The target, an EF-hand domain-containing protein from Owenia fusiformis: MTGNAQDIPSEKKLRDFPITWLRKNLTIIIAHDIDHDGYPGYNDFMTIAQRLIKHGNVKGKAADDVIEFFRSYAKPPKDGARSEIMGKRSLGEFVTAAWKAEHNPGVIDLLRSKYSRMFKIFDLDSSGYITFDEYLVFWRVYDLDLRFAKMQFDYMDTDGDGKISEEEFVNAAVDYYTSLDADTPNRFYGPLINY

The starting binder, a nanobody (VHH): QVQLVESGGGLVQAGGSLRLSCAASGYIDNILRVGWFRQAPGKEREGVAAMNWDDDDTLYADSVKGRFTISRDKGKNTVYLQMDSLKPEDTATYYCAAETLIFPFFFTLQWGQGTQVTVSS

Predicted starting complex, target first:
């Protein structure tokens, strides 16, 4: 499928979105776009899984569970009909779609469920908490600047007990996606992409 | 879940016209794009036309540009494919597909069951 020589996708101007919200969502895209083709795809999610197994020293059935978790979110080809008309998005189209999704209560429940499962994956010793050492695995998996990991960890540790509960982790993730607070210190996926 | 029902297929002579319809129902708030695909026997399914759910932007395969027009009726949540100047090579099963957002940056395609279009010489 090819459009005209000049395909002009319909999109909101990026500056129409609250700037901090926009920067957070762009940072999510970049963190997941390992192969830098503009969208997280199957290969990106499989690379994330491989990094988690490596950096988390995950073995056996637990490694299989990590692989299946990330495979379950990859978009499978339906019958070899991968149409560029349906599968490729501009950055503006992606953030517009994210905005619509994050303002739908049903999608918020799915997001909470995803991060609850992710919490359990990174809770490597199954203690019910993520320690700072376990949290660093998350930052290594997404190739985030480790110098800032402690700041975000302490932000999420709202009761100050030196570890992250599932509730703290999931709440921080959902807040990262949805908050319109321009001054939010939440850096769930590391420092926000630049100016 | 989004549910898609196609209609309007049939037999038509070369040079004729058909209009396909795709009624979308269920949870439609997360539809981003709707498109038409087609599959001839022995060939892979190919994209024909698509449009964004929220605006008028459309895309067409080169092979149908100028002959096919995608449109929609927002009041009925229905997308149409007007097919004019039909040729025998347009013979295929035509499928409606909706791209839906499951959660941020994760998309899936939902497919209708298809409707047959046959163009005779």
């Amino acid at each position: 499928m090819t459009g005209n020589a000049q395909d002009i996708p319909s999109e909101k101007k990026l500056r129409d979105f609250p700037i901090t919200w926009l920067r957070k969502n762009l940072t999510i895209i970049i963190a997941h776009d390992i192969d830098h083709d503009g969208y997280p795809g199957y290969n990106d999610f499989m690379t994330i899984a491989q990094r988690l197994i490596k950096h988390g020293n995950v073995k056996g059935k637990a490694a299989d569970d990590v692989i299946e978790f990330f495979r379950s979110y990859a978009k499978p080809p339906k019958d070899g009909a991968r149409s560029e008309i349906m599968g490729k998005r501009s950055l503006g189209e992606f953030v517009t779609a994210a905005w619509k999704a994050e303002h739908n209560p049903g999608v918020i429940d799915l997001l909470r469920s995803k991060y609850s499962r992710m919490f359990k994956i990174f809770d490597l010793d199954s203690s019910g908490y993520i320690t700072f050492d376990e949290y660093l695995v998350f930052w290594r998996v997404y190739d985030l600047d480790l110098r800032f990991a402690k700041m975000q960890f302490d932000y999420m540790d709202t009761d100050g007990d030196g570890k992250i509960s599932e509730e703290e982790f999931v709440n921080a993730a959902v807040d990262y996606y949805t908050s319109l607070d321009a001054d939010t210190p939440n850096r769930f996926y590391g420092p926000l992409i630049n100016y | 879940q989004v549910q898609l029902v196609e209609s309007g297929g049939g037999l038509v002579q070369a040079g004729g016209s058909l209009r396909l319809s795709c009624a979308a129902s269920g949870y439609i708030d997360n539809i981003l794009r709707v498109g038409w695909f087609r599959q001839a026997p022995g060939k892979e399914r190919e994209g024909v036309a698509a449009m964004n759910w929220d605006d008028d932007d459309t895309l067409y395969a080169d092979s149908v540009k100028g002959r096919f027009t995608i449109s929609r009726d927002k009041g009925k949540n229905t997308v149409y494919l007007q097919m004019d100047s039909l040729k025998p090579e347009d013979t295929a099963t035509y499928y409606c597909a909706a791209e839906t957002l499951i959660f941020p940056f994760f998309f899936t395609l939902q497919w209708g069951q298809g409707t047959q279009v046959t163009v005779s010489s």

The site spanned several helices and loops of the target. Its helices offered nonpolar residues such as I28, F45, F94, A97 and L111 alongside the charged E93 and K100, while its loops contributed R82, R89 and N104.

All structures and binding changes described here were computed from predicted interfaces, and none was measured. Residues are numbered sequentially along each chain, without an antibody numbering scheme. Each round made replacements in the best design so far, called the template. The first template was the starting nanobody, which could not be placed reliably on the target.

## Round 1: V34I/F107L

Combining V34I in CDR1 with F107L in CDR3 was predicted to be neutral. Both positions stayed hydrophobic, one growing and the other shrinking. Neither had a dependable placement before or after, and the template stayed as it was.

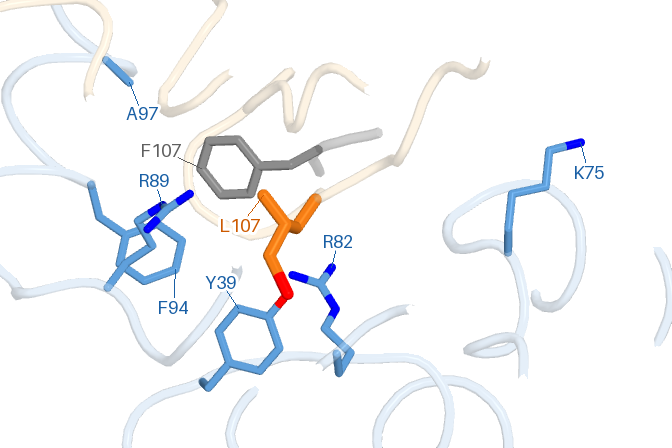
F107L, with the old side chain in gray, the new one in orange, and target residues including R89, F94 and A97 in blue. In every panel, a dashed line is a polar contact in that particular model; the text follows the consensus of the predictions, so the two can differ.

## Round 2: F103L

F103L in CDR3 was predicted to be tolerated, with no clear gain. Trading the aromatic ring for a smaller, branched side chain left the binding geometry uncertain, and the replacement was set aside.

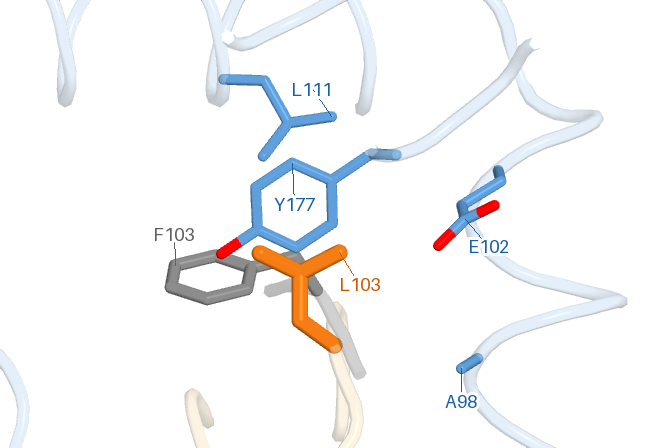
F103L, with the old binder laid onto the new pose, near target A98, E102, L111 and Y177.

## Round 3: F105L

With F105L, also in CDR3, the design was expected to bind about as well as before. The leucine settled against target I28 and I29, whereas the phenylalanine had no reliable location. This plausible nonpolar contact brought no advantage, and the leucine was not kept.

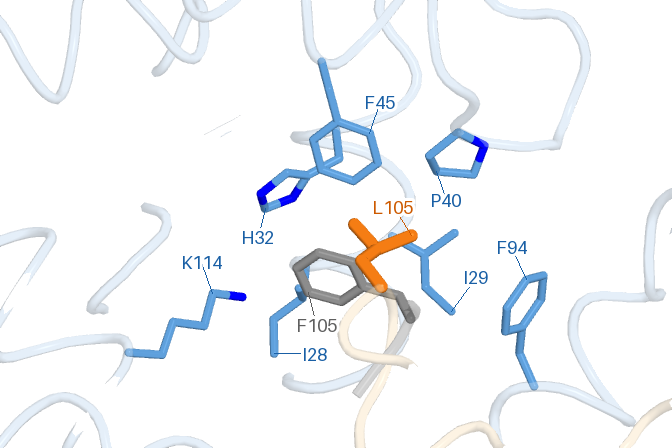
F105L among target residues including I28, I29, H32 and F45.

## Round 4: P104I

The neighboring replacement, P104I, was predicted to be neutral. Removing proline generally frees the backbone, but this part of CDR3 still had no trustworthy contacts to interpret. Proline stayed.

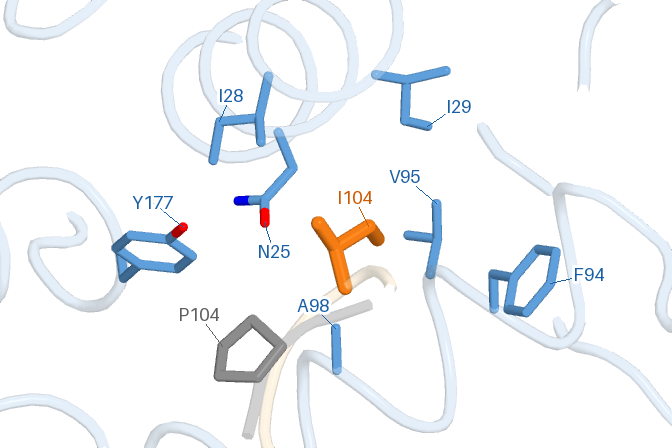
P104I with target residues including I28, F94, A98 and Y177.

## Round 5: F105W

F105W gave neither a better nor a poorer predicted binder. The large indole ring lay against target I28 and P40. Both a smaller and a larger hydrophobic residue had now reached I28 without improving the design, so the starting sequence remained the template.

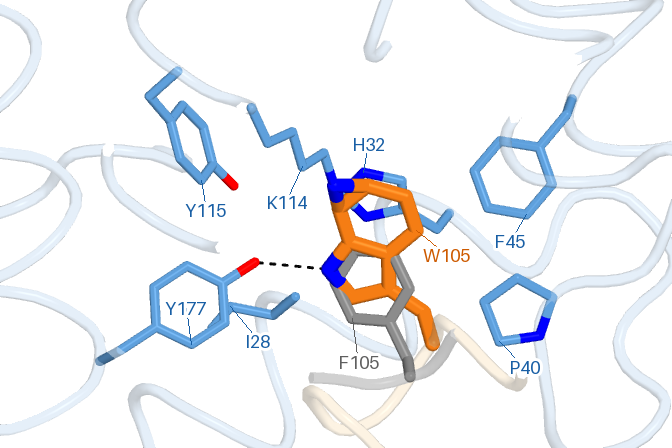
F105W alongside target residues including I28, H32, P40 and F45.

## Round 6: D55T/F103L

Pairing D55T in CDR2 with F103L in CDR3 was predicted to be beneficial. Previously unplaced, position 103 now rested its leucine against target L111 and K114, while binder T55 made no consistent contact.

F103L alone had been neutral, so D55T appeared to contribute, either independently or together with the leucine. Removing a negative charge may have helped, but the contacts did not show how. Both replacements entered the template.

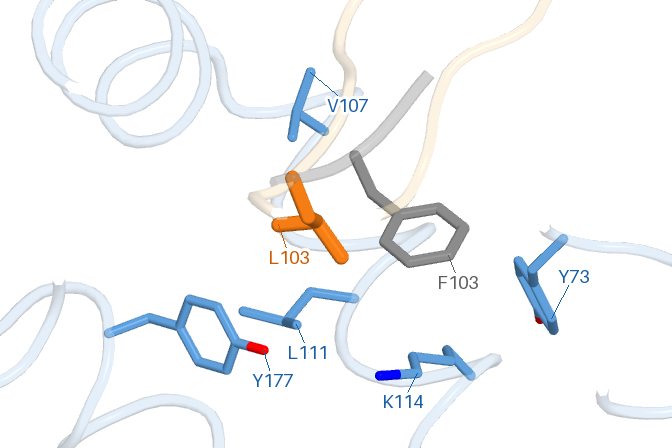
F103L with target residues including V107, L111 and K114.

## Round 7: L101V

L101V in CDR3 was expected to make a much stronger binder. Leucine had touched target A97. With the shorter valine, the nanobody shifted, the side chain met both A97 and A101, and its backbone hydrogen-bonded to target N104.

CDR1 gained as well: binder Y27 engaged target N104 and P105, and the backbone of binder I31 bonded to target K100. Binder R33 and F37 gave up contact with target M86. A compact side chain probably let the loops seat better against these small helical alanines. V101 was carried forward.

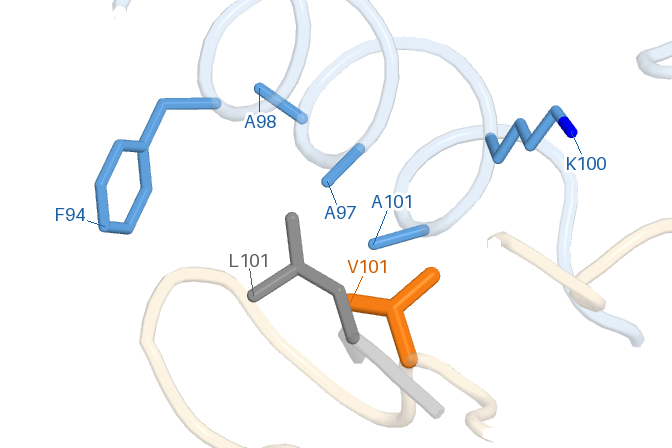
L101V beside target F94, A97, A98, K100 and A101.

## Round 8: E99W

E99W in CDR3 was predicted to be severely damaging. The glutamate had formed a salt bridge with target R89 and touched E84 and I85. Tryptophan lay against target M86 and R89 but could not pair with the charge, and binder R33 lost its hydrogen bond to the target's G87 backbone. Added nonpolar contact apparently could not repay these polar losses, and E99 was retained.

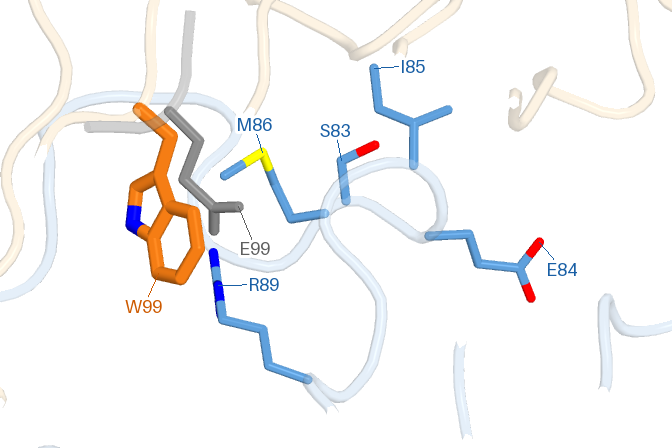
E99W near target S83, E84, I85, M86 and R89.

## Round 9: Y27G

Y27G in CDR1 produced a poorer predicted binder. Tyrosine had hydrogen-bonded to target N104 and the backbone of H103 while leaning on N104 and P105. Glycine kept none of this and may also have loosened the loop, since binder R33 lost its hold on target I85. The template was unchanged.

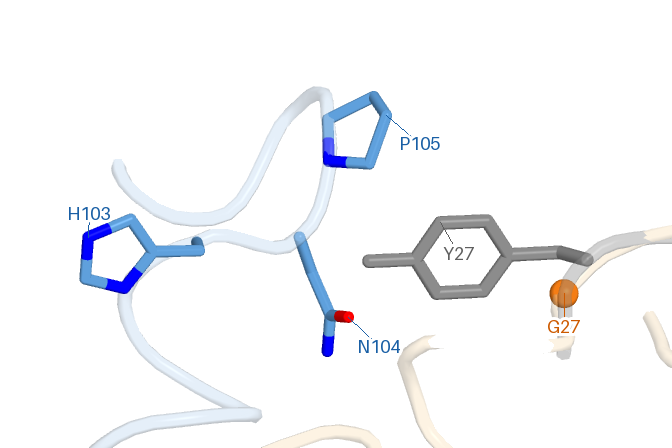
Y27G next to target H103, N104 and P105.

## Round 10: T55V/L109E

Together, T55V in CDR2 and L109E in CDR3 were computed to be highly unfavorable. Binder position 55, which by now touched target E11, moved to S10. Position 109 exchanged nonpolar contact with target P77 and I85 for salt bridges to K78 and R82.

The nanobody also shifted, bringing its D57 near the like-charged target E93 and breaking the bond from its Y27 to target N104. The new salt bridges may have come at the expense of the wider fit, though neither replacement could be blamed alone. Both were dropped.

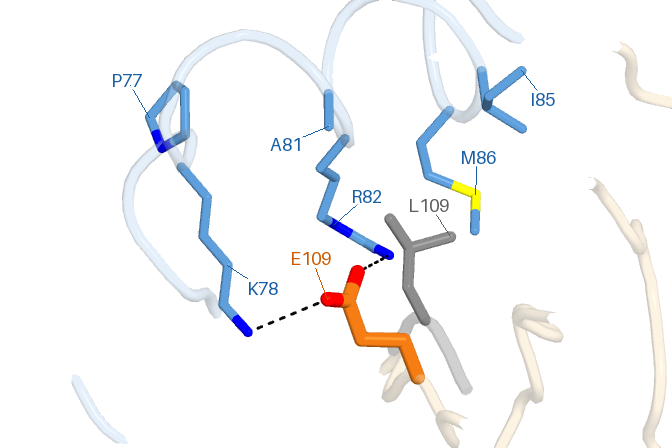
L109E with target residues including P77, K78, R82 and I85.

## Round 11: F105P

The F105P variant was expected to be a far weaker binder. In the template, phenylalanine filled a largely hydrophobic pocket formed by target I28, I29, H32, P40, F45 and F94. Proline no longer reached I29 or F94, and the pose changed, pulling binder Y27 off target N104 and P105. A less filled pocket and a constrained backbone were both plausible causes. F105 stayed.

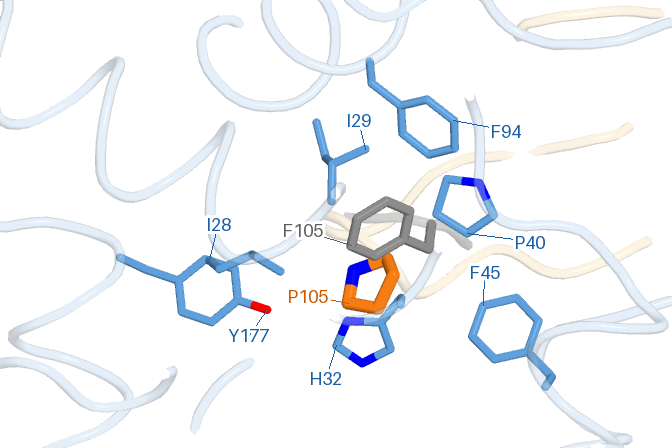
F105P among target residues including I28, I29, F45 and F94.

## Round 12: L32F

L32F in CDR1 was predicted to be deleterious. Leucine had touched target A97, and phenylalanine extended to R89 and E93 as well. However, binder R33 lost target I85, and binder F105 lost target H32. The extra bulk seemed to disturb existing interactions, so the template kept its leucine.

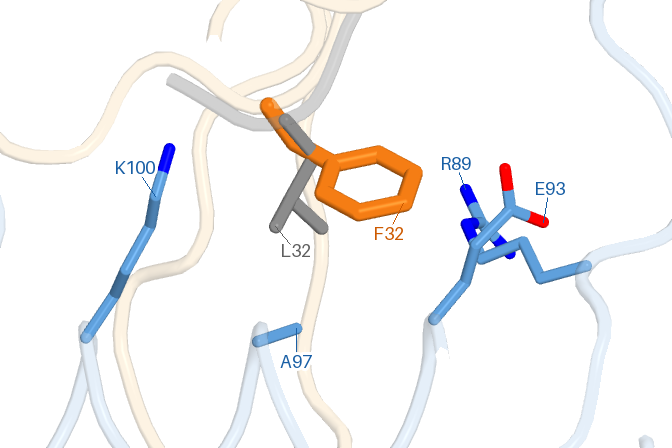
L32F beside target R89, E93, A97 and K100.

## Round 13: R33Y

Next along CDR1, R33Y was predicted to be advantageous. Arginine had formed a salt bridge with target E93 and hydrogen bonds to the backbone of I85, G87 and K88. Tyrosine instead rested on target M86 and hydrogen-bonded to E93.

Elsewhere, binder E99 gained a salt bridge to target R82, framework residue F37 moved from target I85 to S83, and binder N52 lost its bond to target E93. With so much exchanged, the contacts gave no single explanation, although a ring against methionine and a hydroxyl toward glutamate made chemical sense. Y33 joined the template.

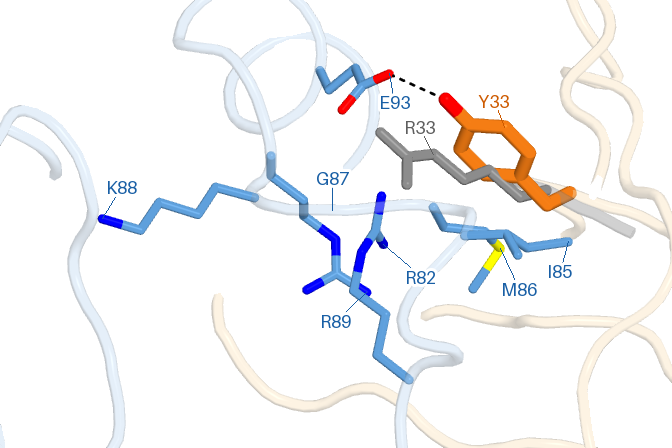
R33Y with target residues including R82, I85, M86 and E93.

## Round 14: V101P/F107Y

The CDR3 pair V101P/F107Y was computed to be unfavorable. Proline preserved valine's contacts, but binder Y27 and I102 lost hydrogen bonds to target N104, even as binder N30 gained one. At position 107, tyrosine kept target R89 and A97 but lost F94. Either a stiffer loop or a hydroxyl in nonpolar surroundings could have been responsible, and neither replacement was adopted.

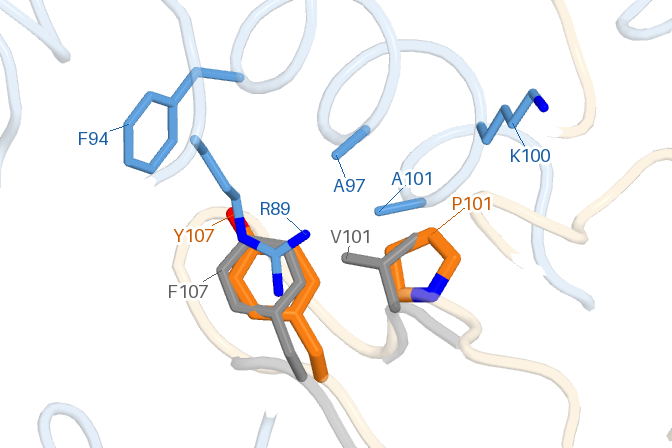
V101P/F107Y near target R89, F94, A97, K100 and A101.

## Round 15: T108E

T108E in CDR3 was predicted to be tolerated, leaving the design about level with the template. Neither threonine nor glutamate made lasting contact with the target, which probably explained why the added charge mattered little. T108 was retained.

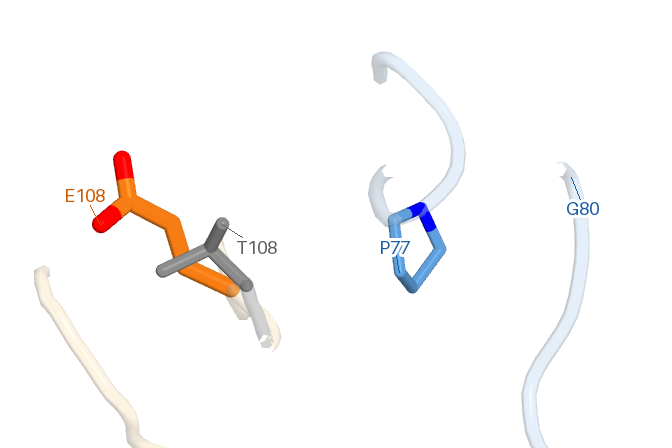
T108E with target P77 and G80.

## Round 16: Y33W/F105Y

Y33W/F105Y yielded a poorer predicted binder. Tryptophan stayed against target M86 but lost the hydrogen bond to E93. Tyrosine at 105 bonded to target N25 and picked up A98 and Y177, while leaving H32, P40 and F45. The missing E93 bond or the repositioned ring could each have hurt, and this round could not separate them. The template stood.

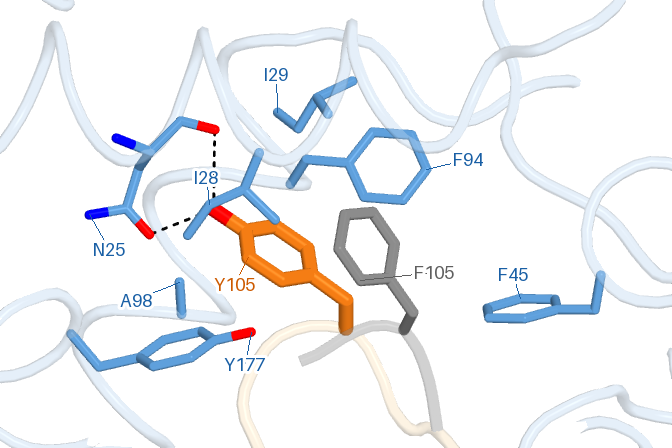
F105Y among target residues including N25, I28, F45 and Y177.

## Round 17: Y33E

Y33E was predicted to be damaging. Glutamate still touched target M86 and gained a salt bridge with R82, but it put a negative charge beside target E93, where tyrosine had made a hydrogen bond. Repulsion and loss of the ring likely outweighed the new pairing, and Y33 stayed.

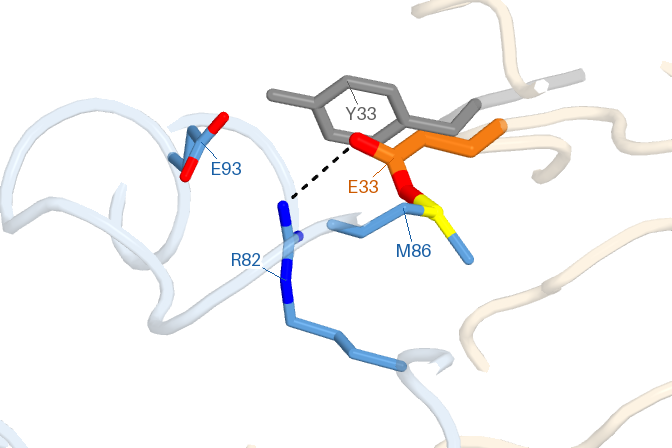
Y33E beside target R82, M86 and E93.

## Round 18: F107L

On its own, F107L was expected to give a much weaker binder. Phenylalanine had spanned target R89, F94 and A97, whereas leucine reached only F94. The nanobody shifted, separating its Y27 from target P105, I31 from target K100, and L59 from target M86.

This replacement had been part of a neutral pair in round 1, perhaps because there was then no settled interface to disrupt. Here the ring appeared to brace the pose, and F107 was kept.

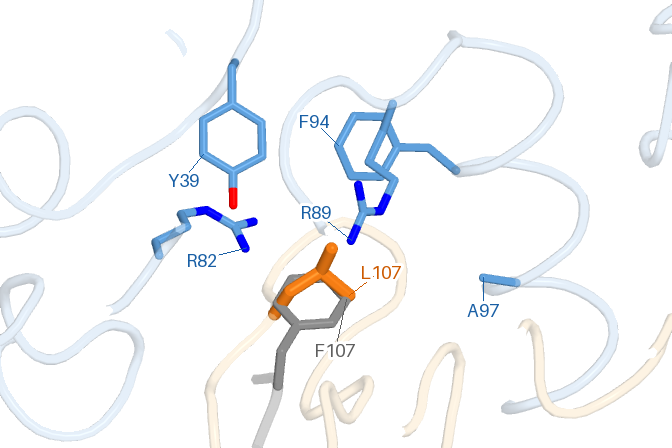
F107L with target Y39, R82, R89, F94 and A97.

## The resulting design

The best design came from round 13 and carried R33Y/D55T/L101V/F103L. It was a far better predicted binder than the start, with a confidently modelled interface.

Its sequence: QVQLVESGGGLVQAGGSLRLSCAASGYIDNILYVGWFRQAPGKEREGVAAMNWDTDDTLYADSVKGRFTISRDKGKNTVYLQMDSLKPEDTATYYCAAETVILPFFFTLQWGQGTQVTVSS

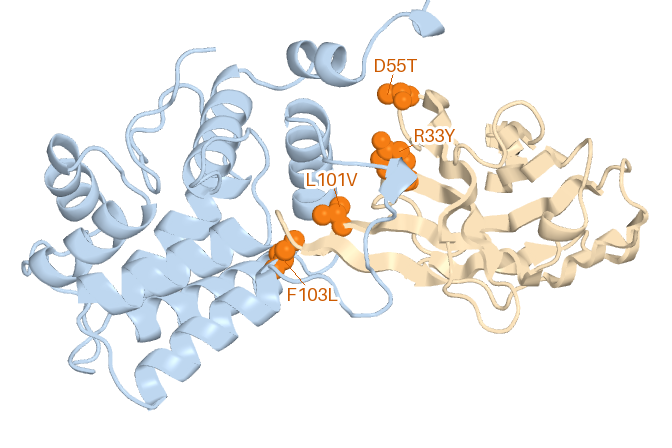
The whole final complex, with the target in pale blue, the binder in pale orange, and side chains that differ from the start as orange spheres.

## What this target wants

The predictions favored a hydrophobic CDR3 with side chains sized to their surroundings. That meant a compact valine at 101 against target A97 and A101, phenylalanine at 105 in the pocket around target I28, F45 and F94, and another at 107 across target R89, F94 and A97. Leucine at 103 met target L110 and L111, though its benefit appeared only alongside threonine at 55.

Around that core, they favored well-matched polar groups: tyrosine at 27 for target N104 and P105, tyrosine at 33 for target M86 and E93, and glutamate at 99 for target R82 and R89. Binder D54 and the backbone at 31, 101 and 102 added links to target K100 and N104.

They argued against extra bulk at binder positions 32, 99 and 101, a negative charge facing target E93, and removing the aromatic rings at 27, 105 or 107. New contacts, even salt bridges, were no guarantee of stronger predicted binding when the rest of the interface had to move to make them.